Designing an antibody Fv against the HicA toxin

The target is the HicA toxin of a toxin-antitoxin system from Bacteroidota.

Target sequence (residues named without a prefix): MSTRHLRNISISQFESFLELALCQFKKNEKGHCQYTRADLNRPIVFQNHIDPIPEFIVKNLLRLFPYSKDDYFDILEGTKIVNRKSLKVFELINKKVSD

Starting Fv (heavy chain H: and light chain L:, each numbered sequentially): VH: QVQLQQSDAELVKPGASVKISCKASGYTSTSSIIHWVKQKPEQGLEWIGYIDRDTGYAKYNEKFKGKATLTADKSSSTAYMQLNSLTSEDSAVYFCKMGSSFYWGQGTTLTVSS VL: DIVMTQSQKFMSTSLGNRVSVTCKASQNILDYLAWFQQKPGQSPKTLIYSASDRQSGVPDRFTGSGSGTDFTLTINNVQSEDLAEYFCQQYFTESLTFGGGTKLEIK

The two are predicted to dock like this:
Amino acid sequence: MSTRHLRNISISQFESFLELALCQFKKNEKGHCQYTRADLNRPIVFQNHIDPIPEFIVKNLLRLFPYSKDDYFDILEGTKIVNRKSLKVFELINKKVSD
Amino acid sequence: QVQLQQSDAELVKPGASVKISCKASGYTSTSSIIHWVKQKPEQGLEWIGYIDRDTGYAKYNEKFKGKATLTADKSSSTAYMQLNSLTSEDSAVYFCKMGSSFYWGQGTTLTVSS
Amino acid sequence: DIVMTQSQKFMSTSLGNRVSVTCKASQNILDYLAWFQQKPGQSPKTLIYSASDRQSGVPDRFTGSGSGTDFTLTINNVQSEDLAEYFCQQYFTESLTFGGGTKLEIK
Repeated sequence: MSTRHLRNISISQFESFLELALCQFKKNEKGHCQYTRADLNRPIVFQNHIDPIPEFIVKNLLRLFPYSKDDYFDILEGTKIVNRKSLKVFELINKKVSD
Repeated sequence: QVQLQQSDAELVKPGASVKISCKASGYTSTSSIIHWVKQKPEQGLEWIGYIDRDTGYAKYNEKFKGKATLTADKSSSTAYMQLNSLTSEDSAVYFCKMGSSFYWGQGTTLTVSS
Repeated sequence: DIVMTQSQKFMSTSLGNRVSVTCKASQNILDYLAWFQQKPGQSPKTLIYSASDRQSGVPDRFTGSGSGTDFTLTINNVQSEDLAEYFCQQYFTESLTFGGGTKLEIK
């Protein structure tokens, strides 16, 4: 399927994913970054000085989202777009399927 | 902490091209997405587009397609914006900014003068 | 495109006063709104994100409020260093748009 792996994910790449997934930055304090998204069960929290993010941490953070590994990379690469339909509804749209 | 360092001001003639750079330094806990913004004197801010410095993916404001080309050098964490076929309407201050961390570069003034 | 409107281009006030800068979005953007301060000859500085969350290092006399289409930046106890232009920006979509700005004068 894909040769894209969750190894060596930098903080900057993961924060790019969070931005494109319409997460809201909350704070960066006491060695931690925090983001939220209204449909997630808990905040997205990771240490702001451990770079790259350990693979098991990336996997655990991504489990908060209704996204596969391939969705993660498709969002980053712009082939899928996150569209917020309402307060708690986030739609994942395939960009490659255009008119 | 995080510092977005942009290349120096440019004075160029109509019809030329220019390439503006934006390099992140210092604190590394920020998004790899770099947005580019145009500000003309006495006018608001216009979004040009963004580039992901890690993947090379770029998205453009339709108004700037053909005018601006966004690229990145992953090894140096540097984003570039090339502006083509310059006219006086392109005279402005151009900012790079990081996405989720909301940091701004110092700006690059472009003056297109005959 | 989502149009961001700041109806007041200029505002005047005195030191110590309270002022409010307004911003209206052409569609519901929930709380995906940021406020920037820009002093003459400088790059913008972020004050508020998520409509009401203050950026680290920003004095608590700056507060943001509103959601949906109507947003307000309130500056309490205006100081001389608050002489600047204030912009709102939506980031509800990846195609960012900005308000036209409000210049604050201190008389």

Every structure and binding outcome described here comes from computation, and none from experiment.

1. With the starting design as the template, what happens when CDR-H2 takes the mutations H:Asp52 to Phe and H:Tyr57 to Glu? Computed binding goes down, and the template stays. H:Asp52 only grazes Ser16 and Leu76, while H:Tyr57 rests against Glu77 and Gly78. The variant cannot be placed reliably, so its contacts are unknown. A carboxylate beside Glu77 could be repelled, or the large Phe could crowd its site, but the effects cannot be separated.

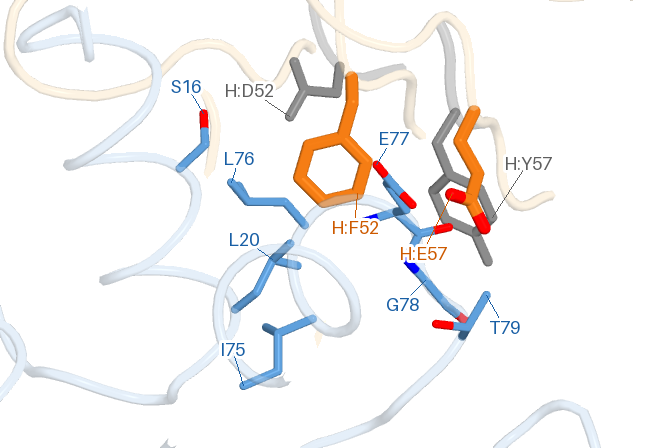
H:Asp52 to Phe and H:Tyr57 to Glu, overlaid on the template's pose near Ser16, Leu76, Glu77 and Gly78, with old side chains gray, new ones orange and target residues blue. Dashes in these pictures mark polar contacts in a single prediction; only those that persist from model to model count as bonds in the text.

2. How does L:Ser50 to Gly, in CDR-L2, fare? It comes out behind in the prediction and is dropped. The serine hydrogen-bonds to Gln24, on a target strand, and the variant has no dependable pose. Glycine removes the hydroxyl and loosens the backbone, either of which may be costly.

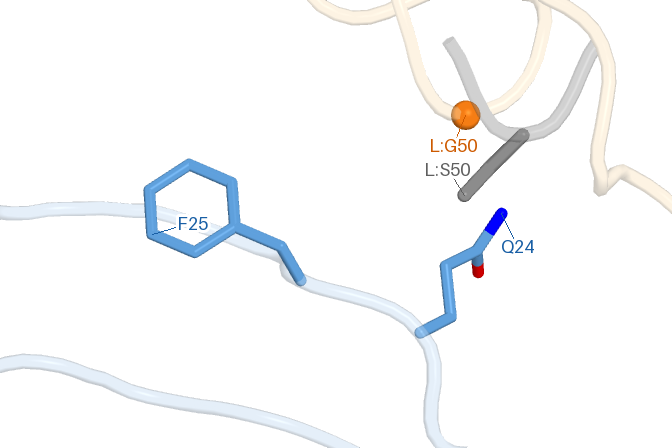
L:Ser50 to Gly, shown with Gln24 and Phe25.

3. What follows from L:Tyr32 to Trp in CDR-L1? The variant is expected to be a weaker binder, so tyrosine stays. It hydrogen-bonds to Arg84 and the Leu22 backbone and lies against Leu22, Gln24 and Arg84. The tryptophan variant's placement is uncertain, but a larger ring without the hydroxyl plausibly fits this site poorly.

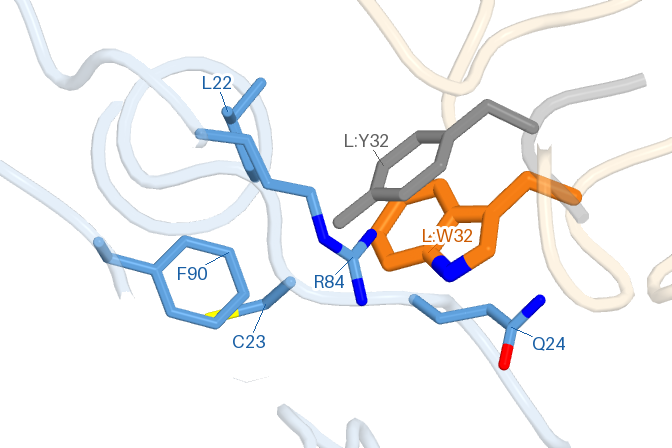
L:Tyr32 to Trp among Leu22, Cys23, Gln24, Arg84 and Phe90.

4. What is the effect of L:Gln55 to Tyr in CDR-L2? The mutation is computed to be favorable, and this variant becomes the template. Neither residue keeps a steady contact with the target, so the contacts do not explain the gain.

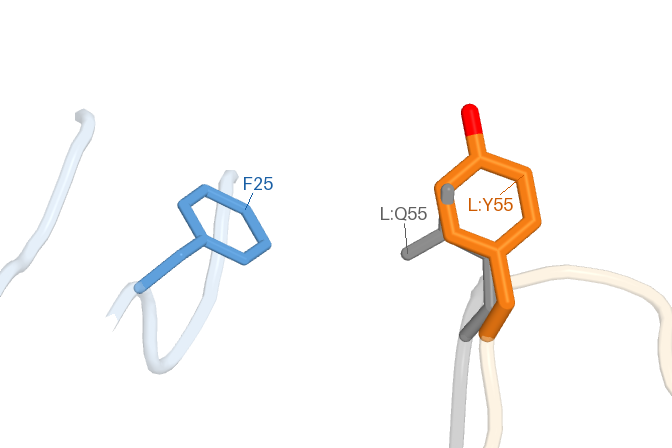
L:Gln55 to Tyr, shown with Phe25.

5. Does L:Tyr91 to Leu, in CDR-L3, change the prediction? Computed binding stays about level, and the template is retained. Tyrosine hydrogen-bonds to Gln24 and packs against it, whereas leucine has no lasting target contact. Elsewhere, L:Asp31 gains a salt bridge to Lys26, L:Asn28 and L:Leu30 meet Leu87, and H:Lys59 no longer sits near the like charge of Lys95, although H:Ser32 loses its hold on Ser12. These changes may roughly cancel.

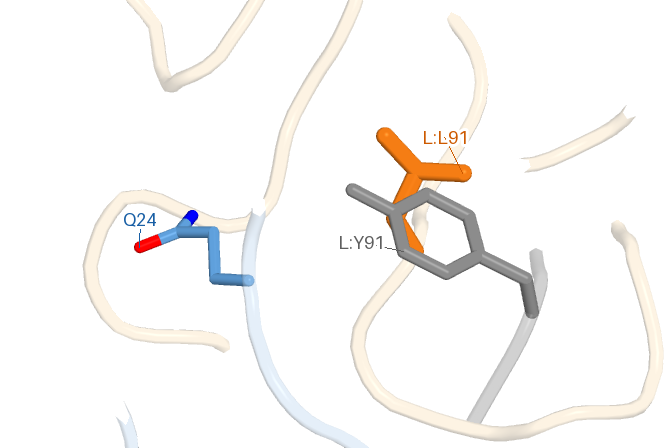
L:Tyr91 to Leu, shown with Gln24.

6. What about H:Phe102 to Tyr in CDR-H3 together with L:Asp31 to Pro in CDR-L1? Computed binding goes down sharply, and both are discarded. In the template, H:Phe102 leans on Phe25, and L:Asp31 hydrogen-bonds to Gln24 through its backbone and side chain. No trustworthy pose emerges for the variant. Proline lacks both the amide hydrogen and the carboxylate and constrains the loop, making it a reasonable suspect, but the added hydroxyl at H:102 could also contribute.

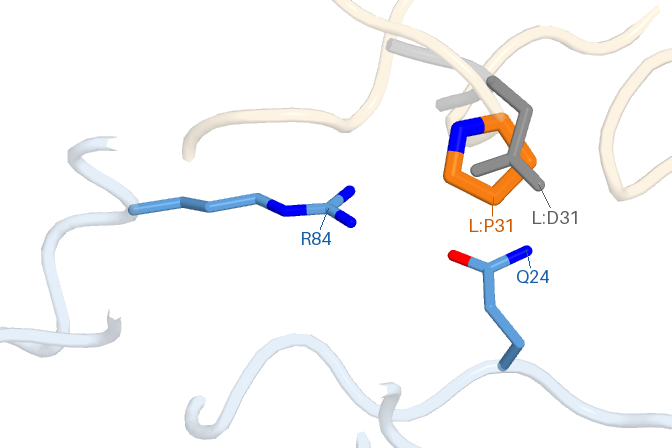
L:Asp31 to Pro, shown with Gln24 and Arg84.

7. How does H:Ser100 to Tyr in CDR-H3 fare alongside L:Leu30 to Ala in CDR-L1? The pair comes out ahead in the prediction and enters the template. The serine offers only a backbone hydrogen bond to Glu19. Tyrosine hydrogen-bonds to the backbones of Leu18 and Cys23 and nestles against Glu19, Cys23, Phe25 and Tyr35. L:Ala30 gives up leucine's packing on Arg84 and merely brushes Leu87. Meanwhile L:Tyr49 gains packing on Lys26, L:Tyr32 loses it on Leu22, and H:Ser32 rearranges at Ser12. A ring filling the space between helix and strand is a plausible source of the gain, though neither mutation is tested alone.

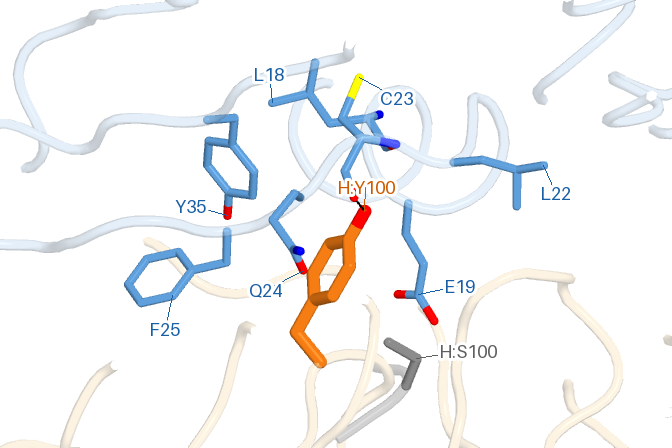
H:Ser100 to Tyr among Leu18, Glu19, Cys23, Phe25 and Tyr35.

8. What does L:Glu94 to Gln do in CDR-L3? The variant is expected to be a stronger binder and becomes the template. Glutamate only skims Leu20, Leu22 and Ile81, while glutamine packs against Leu20 and hydrogen-bonds to its backbone. L:Tyr32 also settles onto Leu22 and Cys23. A neutral amide probably suits these nonpolar surroundings better, and unlike a carboxylate it can donate a hydrogen bond.

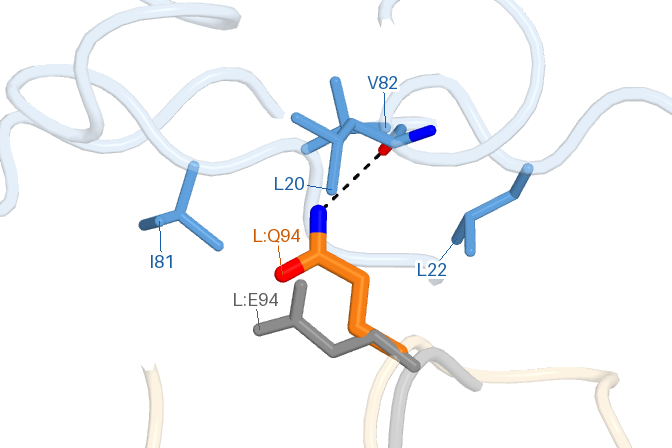
L:Glu94 to Gln, shown with Leu20, Leu22, Ile81 and Val82.

9. What results from H:Thr30 to Ser in CDR-H1? The mutation is computed to be about neutral and is not kept. Both residues hydrogen-bond to Ser12 through their own backbone, so threonine's methyl group appears to add little.

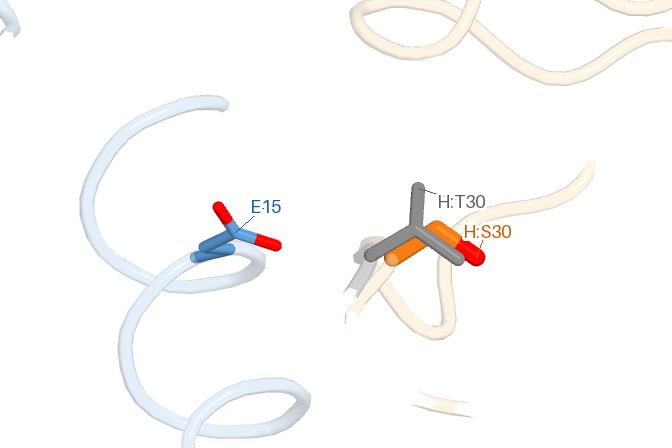
H:Thr30 to Ser, shown with Glu15.

10. How does L:Tyr91 to Leu fare on the current template? Again it roughly ties in the prediction, and tyrosine stays. Its contacts with Gln24 vanish, and L:Tyr32 lets go of Leu22 and Cys23. In possible compensation, H:Tyr100 gains packing on Cys23 and Gln24, and L:Phe92 on Ser86. A residue can make clear contacts and still be replaceable.

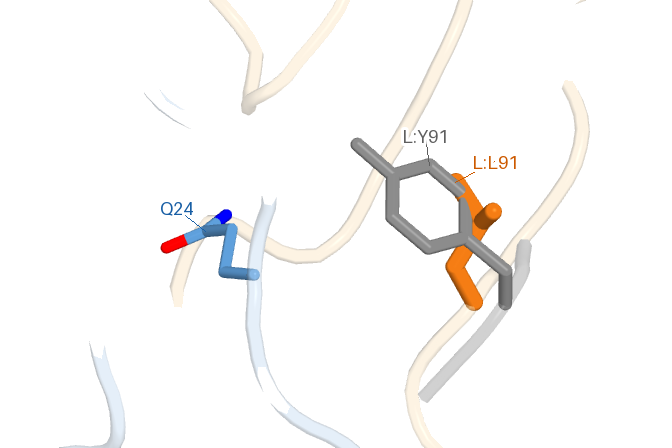
L:Tyr91 to Leu, drawn with Gln24.

11. What happens with H:Gly99 to Asn in CDR-H3? Computed binding hardly moves, so the template stands. Both residues make only glancing contact with Glu19, suggesting that the added side chain is accommodated but finds no useful partner.

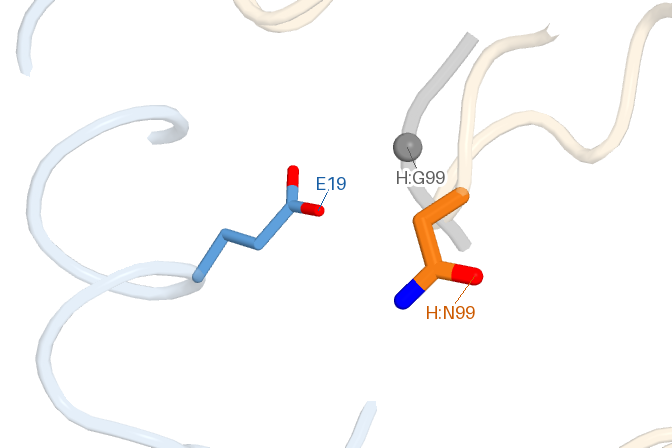
H:Gly99 to Asn, shown with Glu19.

12. What is the effect of the framework mutation L:Tyr49 to Gly? It is computed to be unfavorable and is dropped. Tyrosine lies against Phe25 and hydrogen-bonds to the Lys26 backbone, and glycine does neither. The H:Thr30 bond to Ser12 and the L:Tyr32 packing on Cys23 also disappear. Losing the side chain that covers Phe25 is a likely cost.

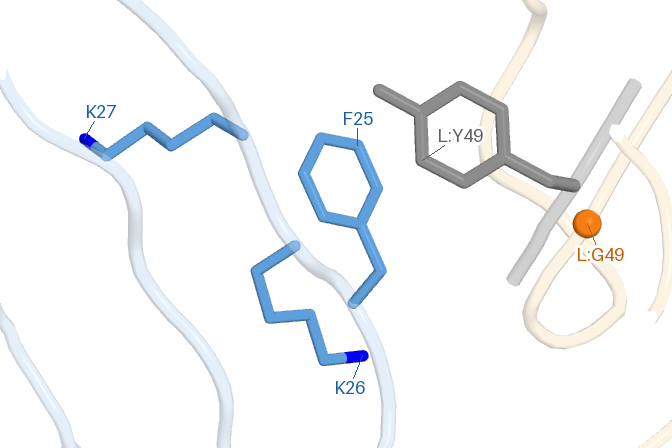
L:Tyr49 to Gly, shown with Phe25, Lys26 and Lys27.

13. What if L:Tyr49 to Arg is combined with H:Gly99 to Ser? The variant is expected to bind about as well as the template and is not adopted. H:Ser99, like glycine, scarcely reaches Glu19. Arginine loses the bond to Lys26 but still packs against Phe25. Elsewhere, H:Tyr100 trades packing on Phe25 for Cys23, and L:Tyr32 loses its bond to Arg84. Set beside variant 12, this suggests that covering Phe25 matters more at L:49 than the hydrogen bond, although the second mutation clouds the comparison.

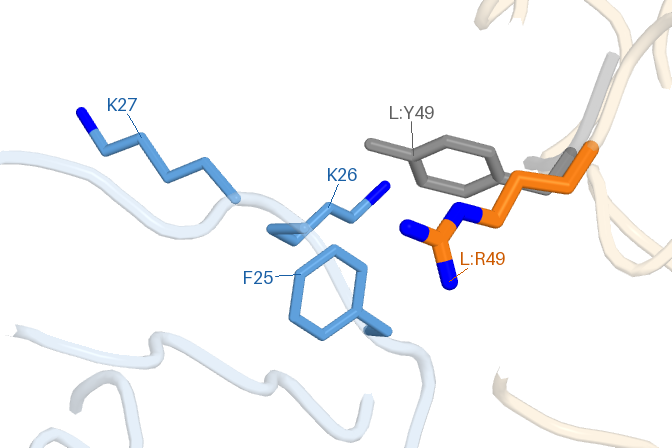
L:Tyr49 to Arg, shown with Phe25, Lys26 and Lys27.

14. Does H:Thr30 to His, in CDR-H1, alter the outcome? The prediction is essentially unchanged, and threonine remains. The backbone hydrogen bond to Ser12 survives, as one would expect of a contact that does not use the side chain.

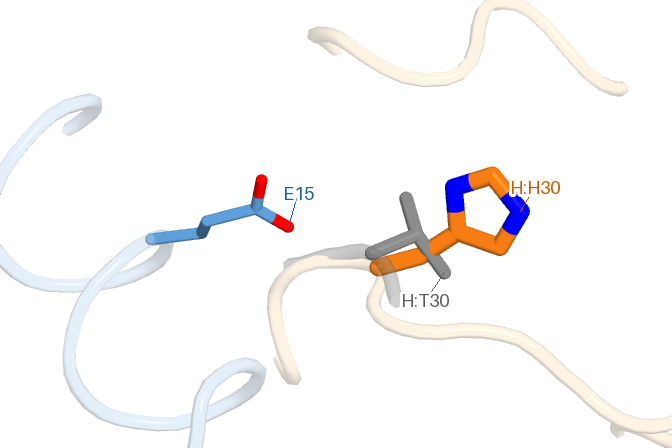
H:Thr30 to His, shown with Glu15.

15. What about H:Thr30 to Asp? Computed binding holds roughly steady, and the template is kept. Aspartate retains the backbone bond to Ser12 and adds one to Glu15, but it also brings its negative charge near that glutamate. The new bond and the repulsion may offset each other.

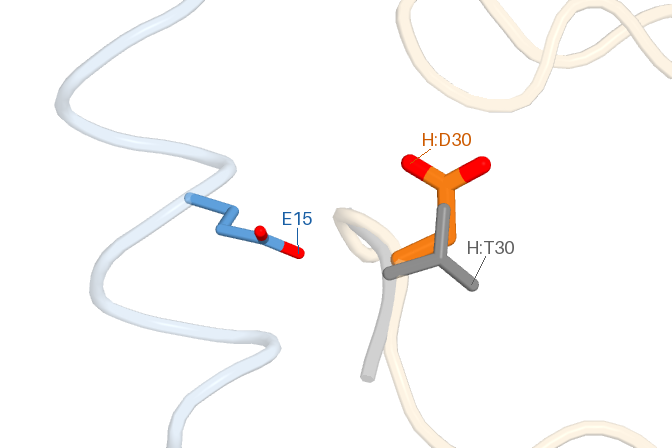
H:Thr30 to Asp, shown with Glu15.

16. How does H:Ser29 to Gln, in the same loop, fare? It comes out about even in the prediction and is not carried forward. Serine rests against Ile11, while glutamine has no persistent target contact, so that small patch of packing seems to matter little.

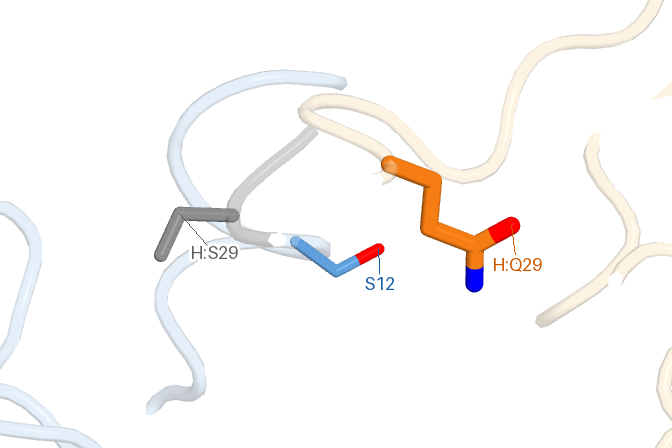
H:Ser29 to Gln with Ser12, the old binder overlaid on the new pose.

17. What follows from L:Phe92 to Ala in CDR-L3? Computed binding goes up, and the variant becomes the template. Phenylalanine packs against Arg84, whereas alanine only grazes Leu22 and Arg84. Elsewhere, H:Ser32 regains its backbone-to-backbone bond with Ser12, and H:Tyr100 gains packing on Cys23 and Gln24. H:Thr30 loses its bond to Ser12, and L:Tyr32 loses its packing on Cys23 and its bond to Arg84. Removing the ring may let the Fv sit better overall, but the local contacts alone do not explain the gain.

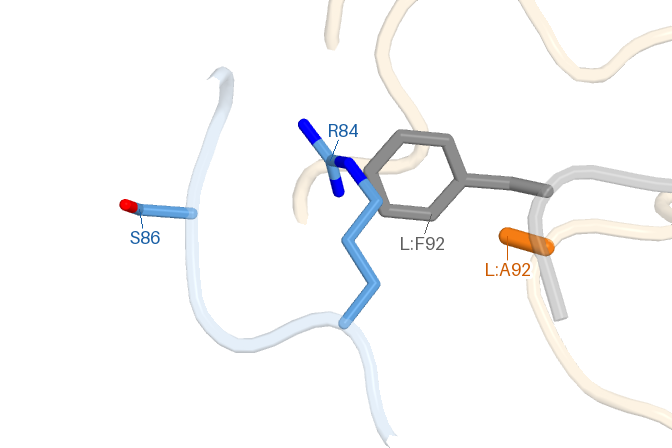
L:Phe92 to Ala, shown with Arg84 and Ser86.

Variant 17 is the best design overall and is predicted to bind far better than the start, with a confidently modelled interface. It carries H:Ser100 to Tyr, L:Leu30 to Ala, L:Gln55 to Tyr, L:Phe92 to Ala and L:Glu94 to Gln.

Final sequence: VH: QVQLQQSDAELVKPGASVKISCKASGYTSTSSIIHWVKQKPEQGLEWIGYIDRDTGYAKYNEKFKGKATLTADKSSSTAYMQLNSLTSEDSAVYFCKMGYSFYWGQGTTLTVSS VL: DIVMTQSQKFMSTSLGNRVSVTCKASQNIADYLAWFQQKPGQSPKTLIYSASDRYSGVPDRFTGSGSGTDFTLTINNVQSEDLAEYFCQQYATQSLTFGGGTKLEIK

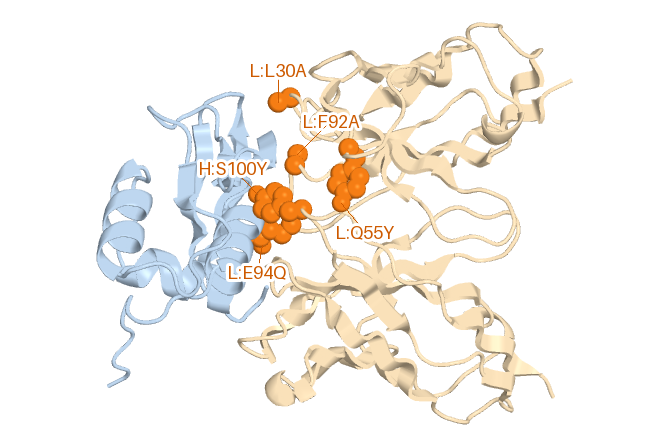
The whole final complex, with the target pale blue, the binder pale orange and the side chains that differ from the start as orange spheres.

The predictions favor a binder that spans the target helix from Ser12 to Leu20 and the strand from Gln24 to Lys26. On the helix, the final model uses small or polar side chains, with H:Ser31, H:Ser32 and H:His35 supplying hydrogen bonds around Ser16 and Glu19, while H:Ile33 and H:Tyr50 cover Leu20. Tyrosine at H:100 bridges helix and strand, and a neutral amide is preferred to an acid at L:94. Along the strand, the predictions favor tyrosine at L:32 and serine at L:50 beside Gln24, plus a side chain at L:49 large enough to cover Phe25. They also favor alanine over phenylalanine at L:92 and tyrosine over glutamine at L:55, for less evident reasons.

Positions H:29, H:30, H:99 and L:91 tolerate the replacements tried, without predicted benefit. The computed results argue against glycine at L:49 or L:50 and tryptophan at L:32. On the weaker evidence of paired mutations, they also discourage proline at L:31 with tyrosine at H:102, and phenylalanine at H:52 with an acid at H:57, next to Glu77.